# Nanobody mutations against YaeO

The target is YaeO, the Rho-specific inhibitor of transcription termination from Planctobacterium marinum.

Target sequence: MLSCDLHDYLEIICMFHYEVSITLKNDTDIDGKALDVGLNAERQEVLTLESKSGIEAVLVEQIKLIEVLTPGARFKQVSLV

Starting nanobody, numbered sequentially: QVQLQESGGGLVQAGGSLRLSCAASGTILSIYTVGWYRQAPGKERELVAGIAPSDLSAYADSVKSRFTISRDNAKNTVYLQMNSLKPEDTAVYYCAARSRLFDYERYWGQGTQVTVSS

Here is the predicted structure of the unmutated complex.
């Protein structure tokens, strides 16, 4: 489970719709605009983003690293390990 | 029952300052991410500033350096200090709060009017 401090970063990232690069625990990358963080029907935490492929939902527990690409953002990256 | 109440709005001359308050009842606001939003007539509601439980905060580019969001957990209140106000800041201002500990349920205040005259 993600710590409270890391959830705070997710909330701000999604609230302001920052452009991000998501690295998953299987080392795949997904780039896109963060849209929201919430619960899916199985009550798992998901990060929703708009990528070039459309709207994608990523399980928060599968995220290893988030890099913030938006210029001027208060922070640059969030490591979940 | 969670309730948010905004206060502190009013009429102010351009260049002036106002401090808005978002006071909560029925919950402890310190575990919530709180955002200030505004809506001018004929426009979509837009995010102005946000603050997370850790006090991590961010601002829309249009208000950066002029507005400051802060939290006073002892008073169960979040503030928006608005300095160097411009007529373009005229809007109804709303606070909204949600917490992952309560399944990301979002609560809204009823809004407070800010009018900046030139």
């Amino acid at each position: 489970m993600l710590s409270c401090d890391l959830h705070d970063y997710l909330e701000i990232i999604c609230m302001f719709h920052y452009e991000v690069s998501i690295t998953l625990k299987n080392d795949t990358d997904i780039d896109g605009k963060a849209l929201d963080v919430g619960l899916n029907a199985e009550r798992q935490e998901v990060l929703t983003l708009e990528s070039k492929s459309g709207i994608e939902a990523v399980l928060v527990e599968q995220i290893k690293l988030i890099e913030v690409l938006t210029p001027g953002a208060r922070f640059k990256q969030v490591s979940l390990v | 029952q969670v309730q948010l109440q905004e206060s502190g709005g009013g009429l102010v001359q351009a260049g002036g300052s106002l401090r808005l308050s978002c006071a909560a009842s029925g919950t402890i606001l310190s575990i919530y991410t709180v955002g200030w939003y505004r809506q001018a007539p004929g426009k979509e509601r837009e995010l102005v500033a946000g603050i997370a439980p850790s006090d991590l905060s961010a601002y829309a580019d249009s208000v950066k350096s002029r507005f400051t969001i802060s939290r006073d957990n002892a008073k169960n209140t979040v503030y928006l200090q608005m300095n160097s106000l411009k007529p373009e800041d005229t809007a109804v201002y709303y606070c909204a709060a949600r917490s992952r500990l309560f399944d990301y349920e979002r609560y809204w205040g009823q809004g407070t009017q800010v009018t900046v005259s030139s």

All structures and outcomes here are computed, not measured, with each effect coming from a comparison of modelled interfaces.

## The CDR2 and CDR3 loops

Trial 1. How do S54L, S57N and A58G affect the starting binder?

Prediction: They make little difference and are not kept. Leu54 trades serine's side-chain hydrogen bond to target Asp8 for packing against Cys4, Asp5 and Asp8. Asn57 gains hydrogen bonds to target Arg74, while Gly58 gives up most of the contact with target Phe16. Gains and losses may cancel.

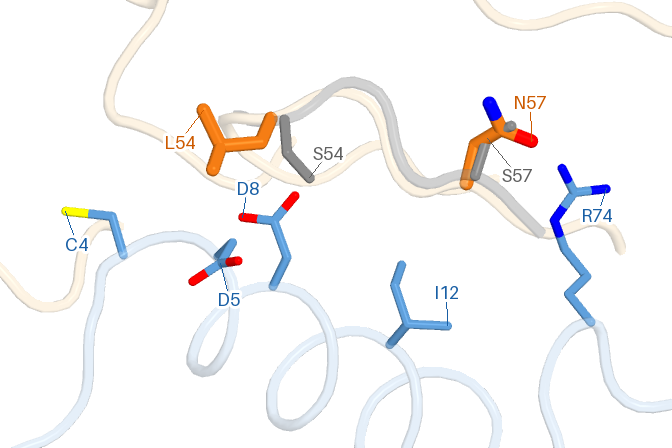
S54L and S57N near target Cys4, Asp5, Asp8 and Arg74, with old side chains gray, new ones orange and target residues blue. Throughout, dashed lines are the polar contacts of just the one model drawn; some don't hold up in repeat predictions, and the text doesn't count them.

Trial 2. What happens with S54Y, R100V and Y104K?

Prediction: The design is less likely to bind, by the model, and is dropped. The binder's Tyr104 lay against target Glu11 and Val37 to Leu39 and hydrogen-bonded to Glu45, whereas lysine finds no stable contact. Val100 leaves target His7 for Val37 and Gly38, and Tyr54 loses the side-chain bond to target Asp8.

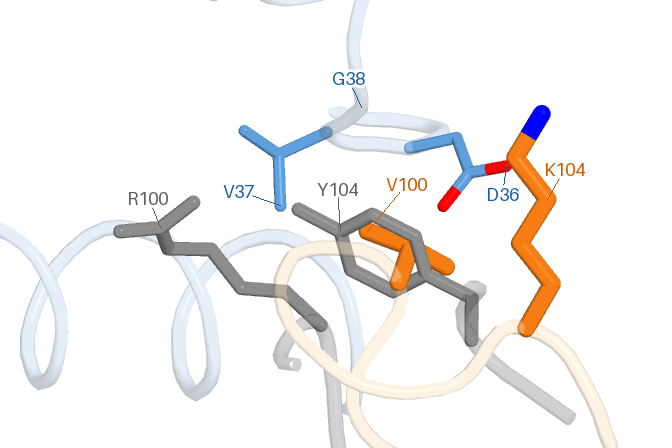
Y104K and R100V near target Asp36, Val37 and Gly38, with the old binder overlaid on the new pose.

Trial 3. How do S54A, L101Y and D103R fare?

Prediction: They come out ahead, and all are carried forward. Ala54 keeps the backbone hydrogen bond to target Asp8 and packs against Cys4 and Asp5. Binder position 101 has no lasting contact before or after. Arg103 replaces a salt bridge to target Arg43 with a nearby like charge, so the contacts do not readily explain the gain.

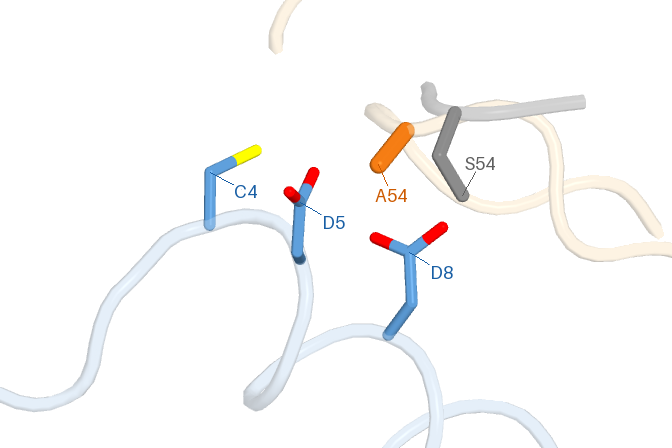
S54A beside target Cys4, Asp5 and Asp8.

Trial 4. What do S57G, A58L and R98F do to the best design so far?

Prediction: They are very harmful, leaving the model unable to place the binder reliably, and are discarded. Ser57 had hydrogen-bonded to target Arg74, and Ala58 had rested on target Phe16. Arg98 had formed salt bridges with target Glu11 and Asp36, which phenylalanine cannot do. No single mutation can be blamed.

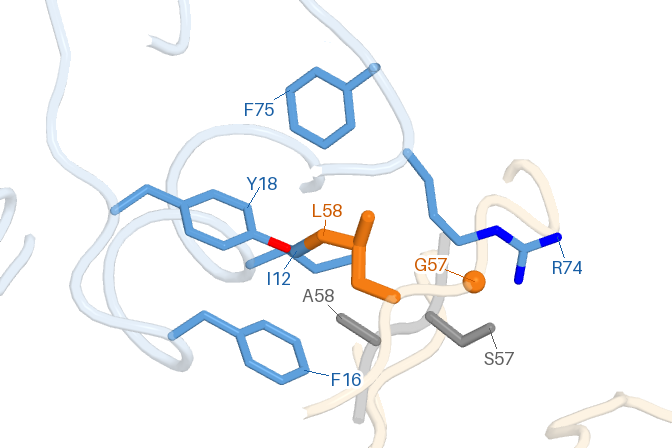
A58L and S57G near target Ile12, Phe16 and Arg74.

Trial 5. What about G50F, P53R and R100L?

Prediction: This design falls far behind, with no trustworthy pose, and is set aside. The binder's Gly50 grazed target Ile12, Met15 and Phe16, and its Pro53 grazed Asp8, so larger residues may lack room. Leucine also cannot reproduce Arg100's hydrogen bond to the backbone of target Leu2.

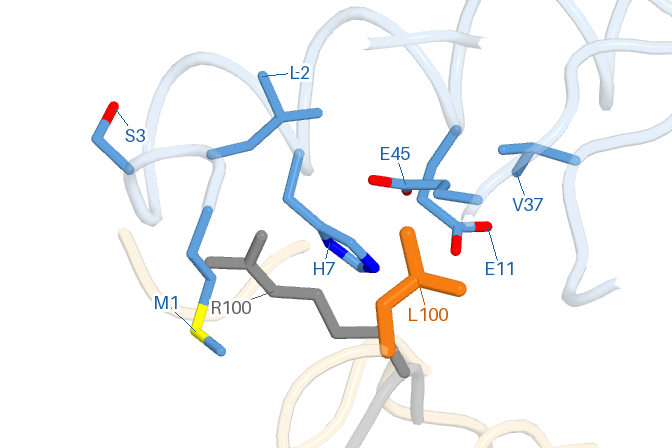
R100L near target Met1, Leu2 and His7.

Trial 6. What is the effect of D55L, L56K and Y104V?

Prediction: Binding becomes much less likely in the model, so none is kept. Leu55 retains the backbone bond to target Asp8. Lys56 gains a salt bridge to target Asp5 but abandons leucine's hydrophobic contacts with Ile12 and Phe75. Val104 loses tyrosine's packing and its hydrogen bonds to target His7 and Glu45.

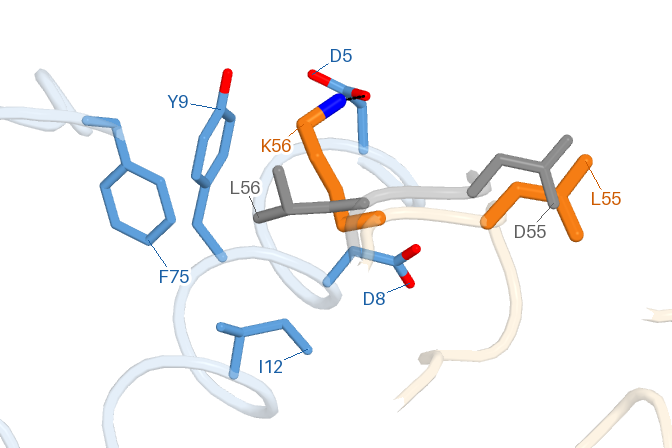
L56K and D55L near target Asp5, Asp8, Tyr9, Ile12 and Phe75.

Trial 7. What does R100N do alone?

Prediction: It is harmful, and arginine stays. Asn100 still touches target His7 but loses the packing on Met1 and the hydrogen bond to the Leu2 backbone. Arginine's long reach and polar tip probably matter here.

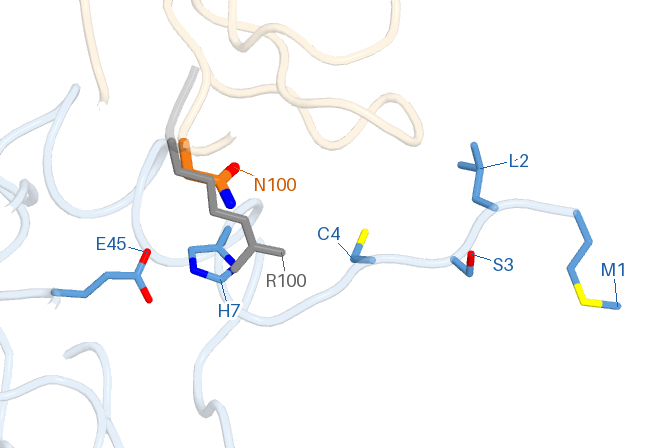
R100N near target Met1, Leu2 and His7.

## CDR1 and the neighboring loops

Trial 8. Where do V34Y, R98Y and R100H leave the design?

Prediction: It comes out far behind and is dropped. Binder position 34 only brushes target Met15 either way. Tyr98 packs on Met15 but forfeits the salt bridges to target Glu11 and Asp36. His100 leaves the target's N-terminus and hydrogen-bonds to Glu11 and Glu45, which apparently does not compensate.

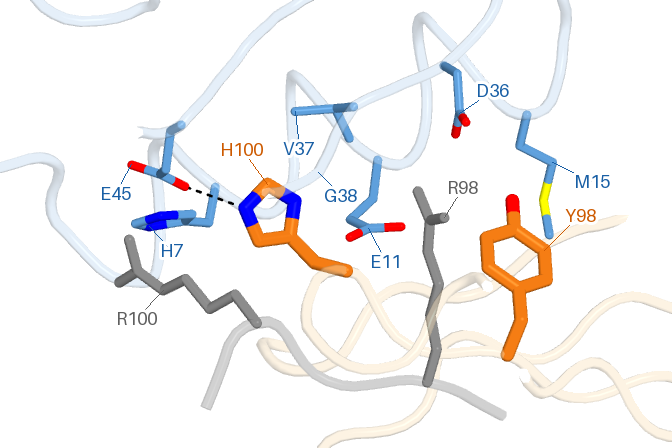
R100H and R98Y near target Glu11, Met15, Asp36 and Glu45.

Trial 9. How does the binder respond to T33S, P53S and D55G?

Prediction: It is more likely to bind, by the model, and becomes the best design so far. Ser33 still packs on target Glu11 but loses threonine's hydrogen bond. Gly55 keeps the backbone bond to target Asp8. Ser53 bonds to both acids through its backbone and to Glu11 through its hydroxyl. Proline lacks a backbone NH, so supplying one plausibly helps, though this mutation is not tested alone.

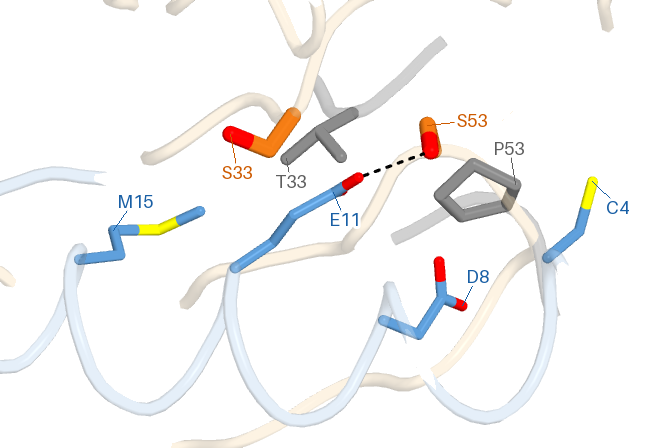
T33S and P53S near target Asp8 and Glu11.

## CDR3 and the target's strands

Trial 10. Does F102S change anything?

Prediction: The effect is roughly neutral, and phenylalanine stays. Neither residue holds a steady contact with the target. Nearby, the binder's Lys-free CDR3 loses Arg98's salt bridge to target Asp36 and Tyr101's backbone bond to target Leu39, so some rearrangement seems tolerated.

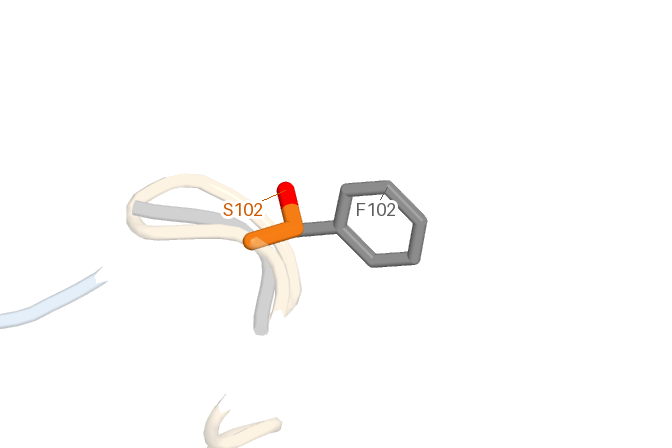
F102S, with no target residue close enough to draw.

Trial 11. What follows from A54R, Y59E and Y104F?

Prediction: The design is less likely to bind, by the model, and is not kept. Arg54 adds a salt bridge to target Asp5, and binder position 59 only skims target Phe16 either way. Tyr104, which now packs on target Asp36 and bonds to it through its backbone, loses that hold as phenylalanine. A ring alone may not suffice.

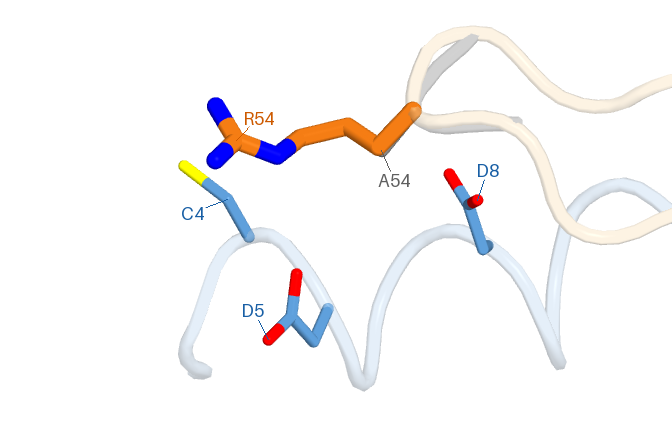
A54R beside target Cys4, Asp5 and Asp8.

## CDR2 and the target's helical face

Trial 12. What does S57T do?

Prediction: It is harmless but no better, so serine stays. Both residues hydrogen-bond to target Arg74 through their backbone, which probably explains why an extra methyl group matters little.

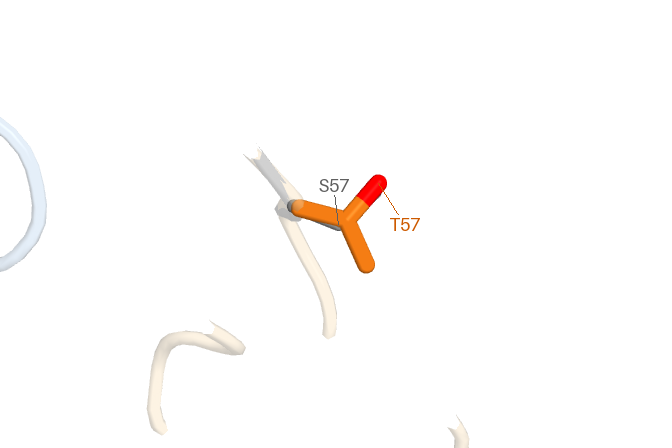
S57T, with no target residue close enough to draw.

Trial 13. How do S53D, S57V and Y101N compare with the best design so far?

Prediction: They come out far behind and are discarded. The pose shifts, and Asp53 loses serine's bonds to target Glu11, perhaps because the two acids repel. Val57 keeps the backbone bond to target Arg74, while Asn101 loses the backbone pairing with target Leu39.

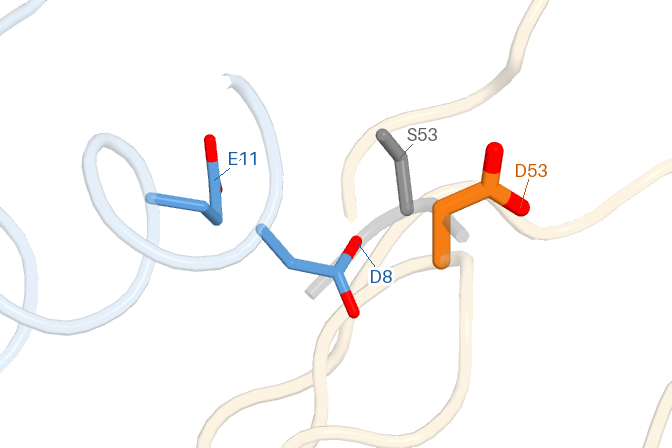
S53D beside target Asp8 and Glu11.

Trial 14. What comes of S33G, L56R and Y104T?

Prediction: Together they are harmful, and none is kept. Gly33 almost loses touch with target Glu11, and Thr104 lets go of target Asp36. Arg56 gains a salt bridge to target Asp5 and a hydrogen bond to Tyr9 but leaves Ile12. As with lysine, charge seems a poor exchange for hydrophobic packing.

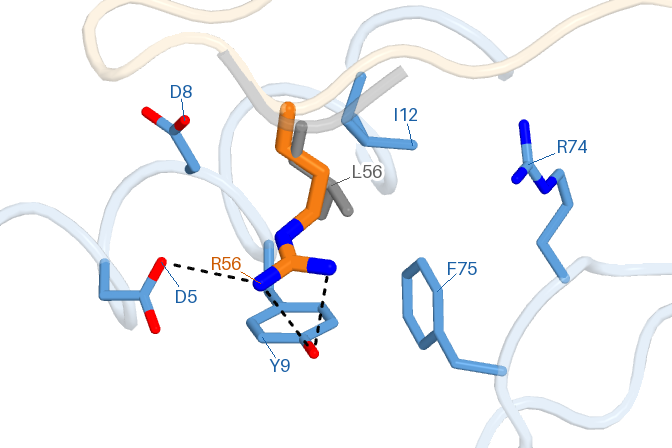
L56R near target Asp5, Asp8, Tyr9 and Ile12.

## Around the target's acidic residues

Trial 15. What happens with S53D, R98D and R103S?

Prediction: The binder is far less likely to bind, by the model, and the mutations are dropped. Asp53 puts negative charge beside target Asp8 and Glu11, and Asp98 loses the salt bridge to target Asp36. Ser103 gives up arginine's packing on target Gly38 and Leu39 and its hydrogen bond to Thr48. Added acids probably suit this acidic surface badly.

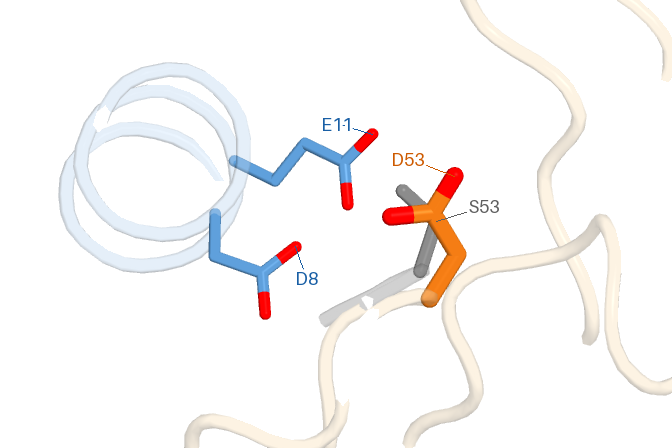
S53D near target Asp8 and Glu11.

Trial 16. How does R98K fare alone?

Prediction: It is helpful and is kept. Lys98 preserves the salt bridge to target Asp36 and hydrogen-bonds to the backbone of target Val37 instead of Leu35. The charge is unchanged, so lysine's smaller tip may simply fit better.

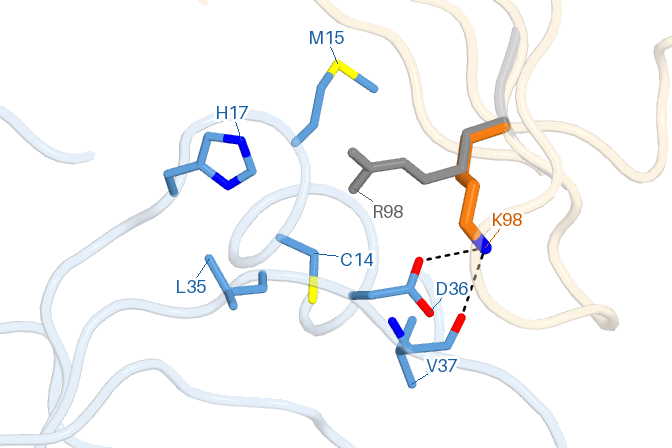
R98K near target Leu35, Asp36 and Val37.

## What the predictions favor

The best design overall carries T33S, P53S, S54A, D55G, R98K, L101Y and D103R. It comes out far ahead of the start in the prediction, with a confidently modelled interface.

Final sequence: QVQLQESGGGLVQAGGSLRLSCAASGTILSIYSVGWYRQAPGKERELVAGIASAGLSAYADSVKSRFTISRDNAKNTVYLQMNSLKPEDTAVYYCAAKSRYFRYERYWGQGTQVTVSS

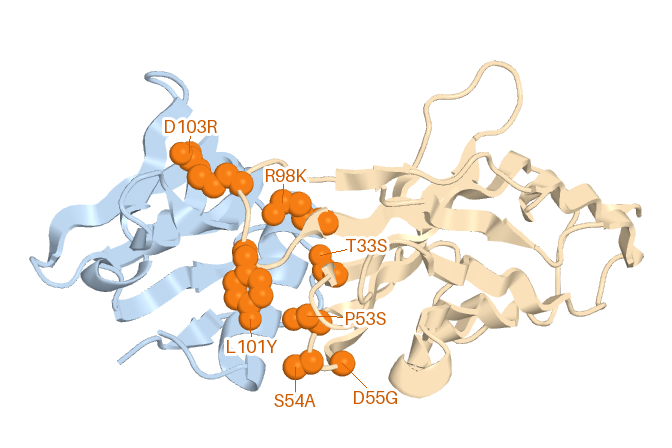
The final complex, with the target pale blue, the binder pale orange and side chains that differ from the start as orange spheres.

On the target's helical face, the predictions favor a CDR2 whose backbone at positions 53 to 56 hydrogen-bonds to target Asp8, with small residues at 53 to 55 and Ser53 also engaging target Glu11. The binder's Leu47, Ala52, Leu56 and Ala58 supply nonpolar cover for target Tyr9, Ile12, Met15 and Phe16.

In CDR3, they favor a positive charge at 98, preferably lysine, for target Asp36, and arginine at 100 against target His7. Along the target strand from Asp36 to Leu39, the binder's Tyr101 and Tyr104 make backbone hydrogen bonds and Arg103 adds packing. Binder positions 57 and 102 tolerate threonine and serine, respectively.

The predictions argue against shortening Arg100. With less certainty, because these mutations come in groups, they also disfavor acids at binder positions 53 and 98, aromatic rings at 98, positive charges in place of Leu56, and replacing Tyr104.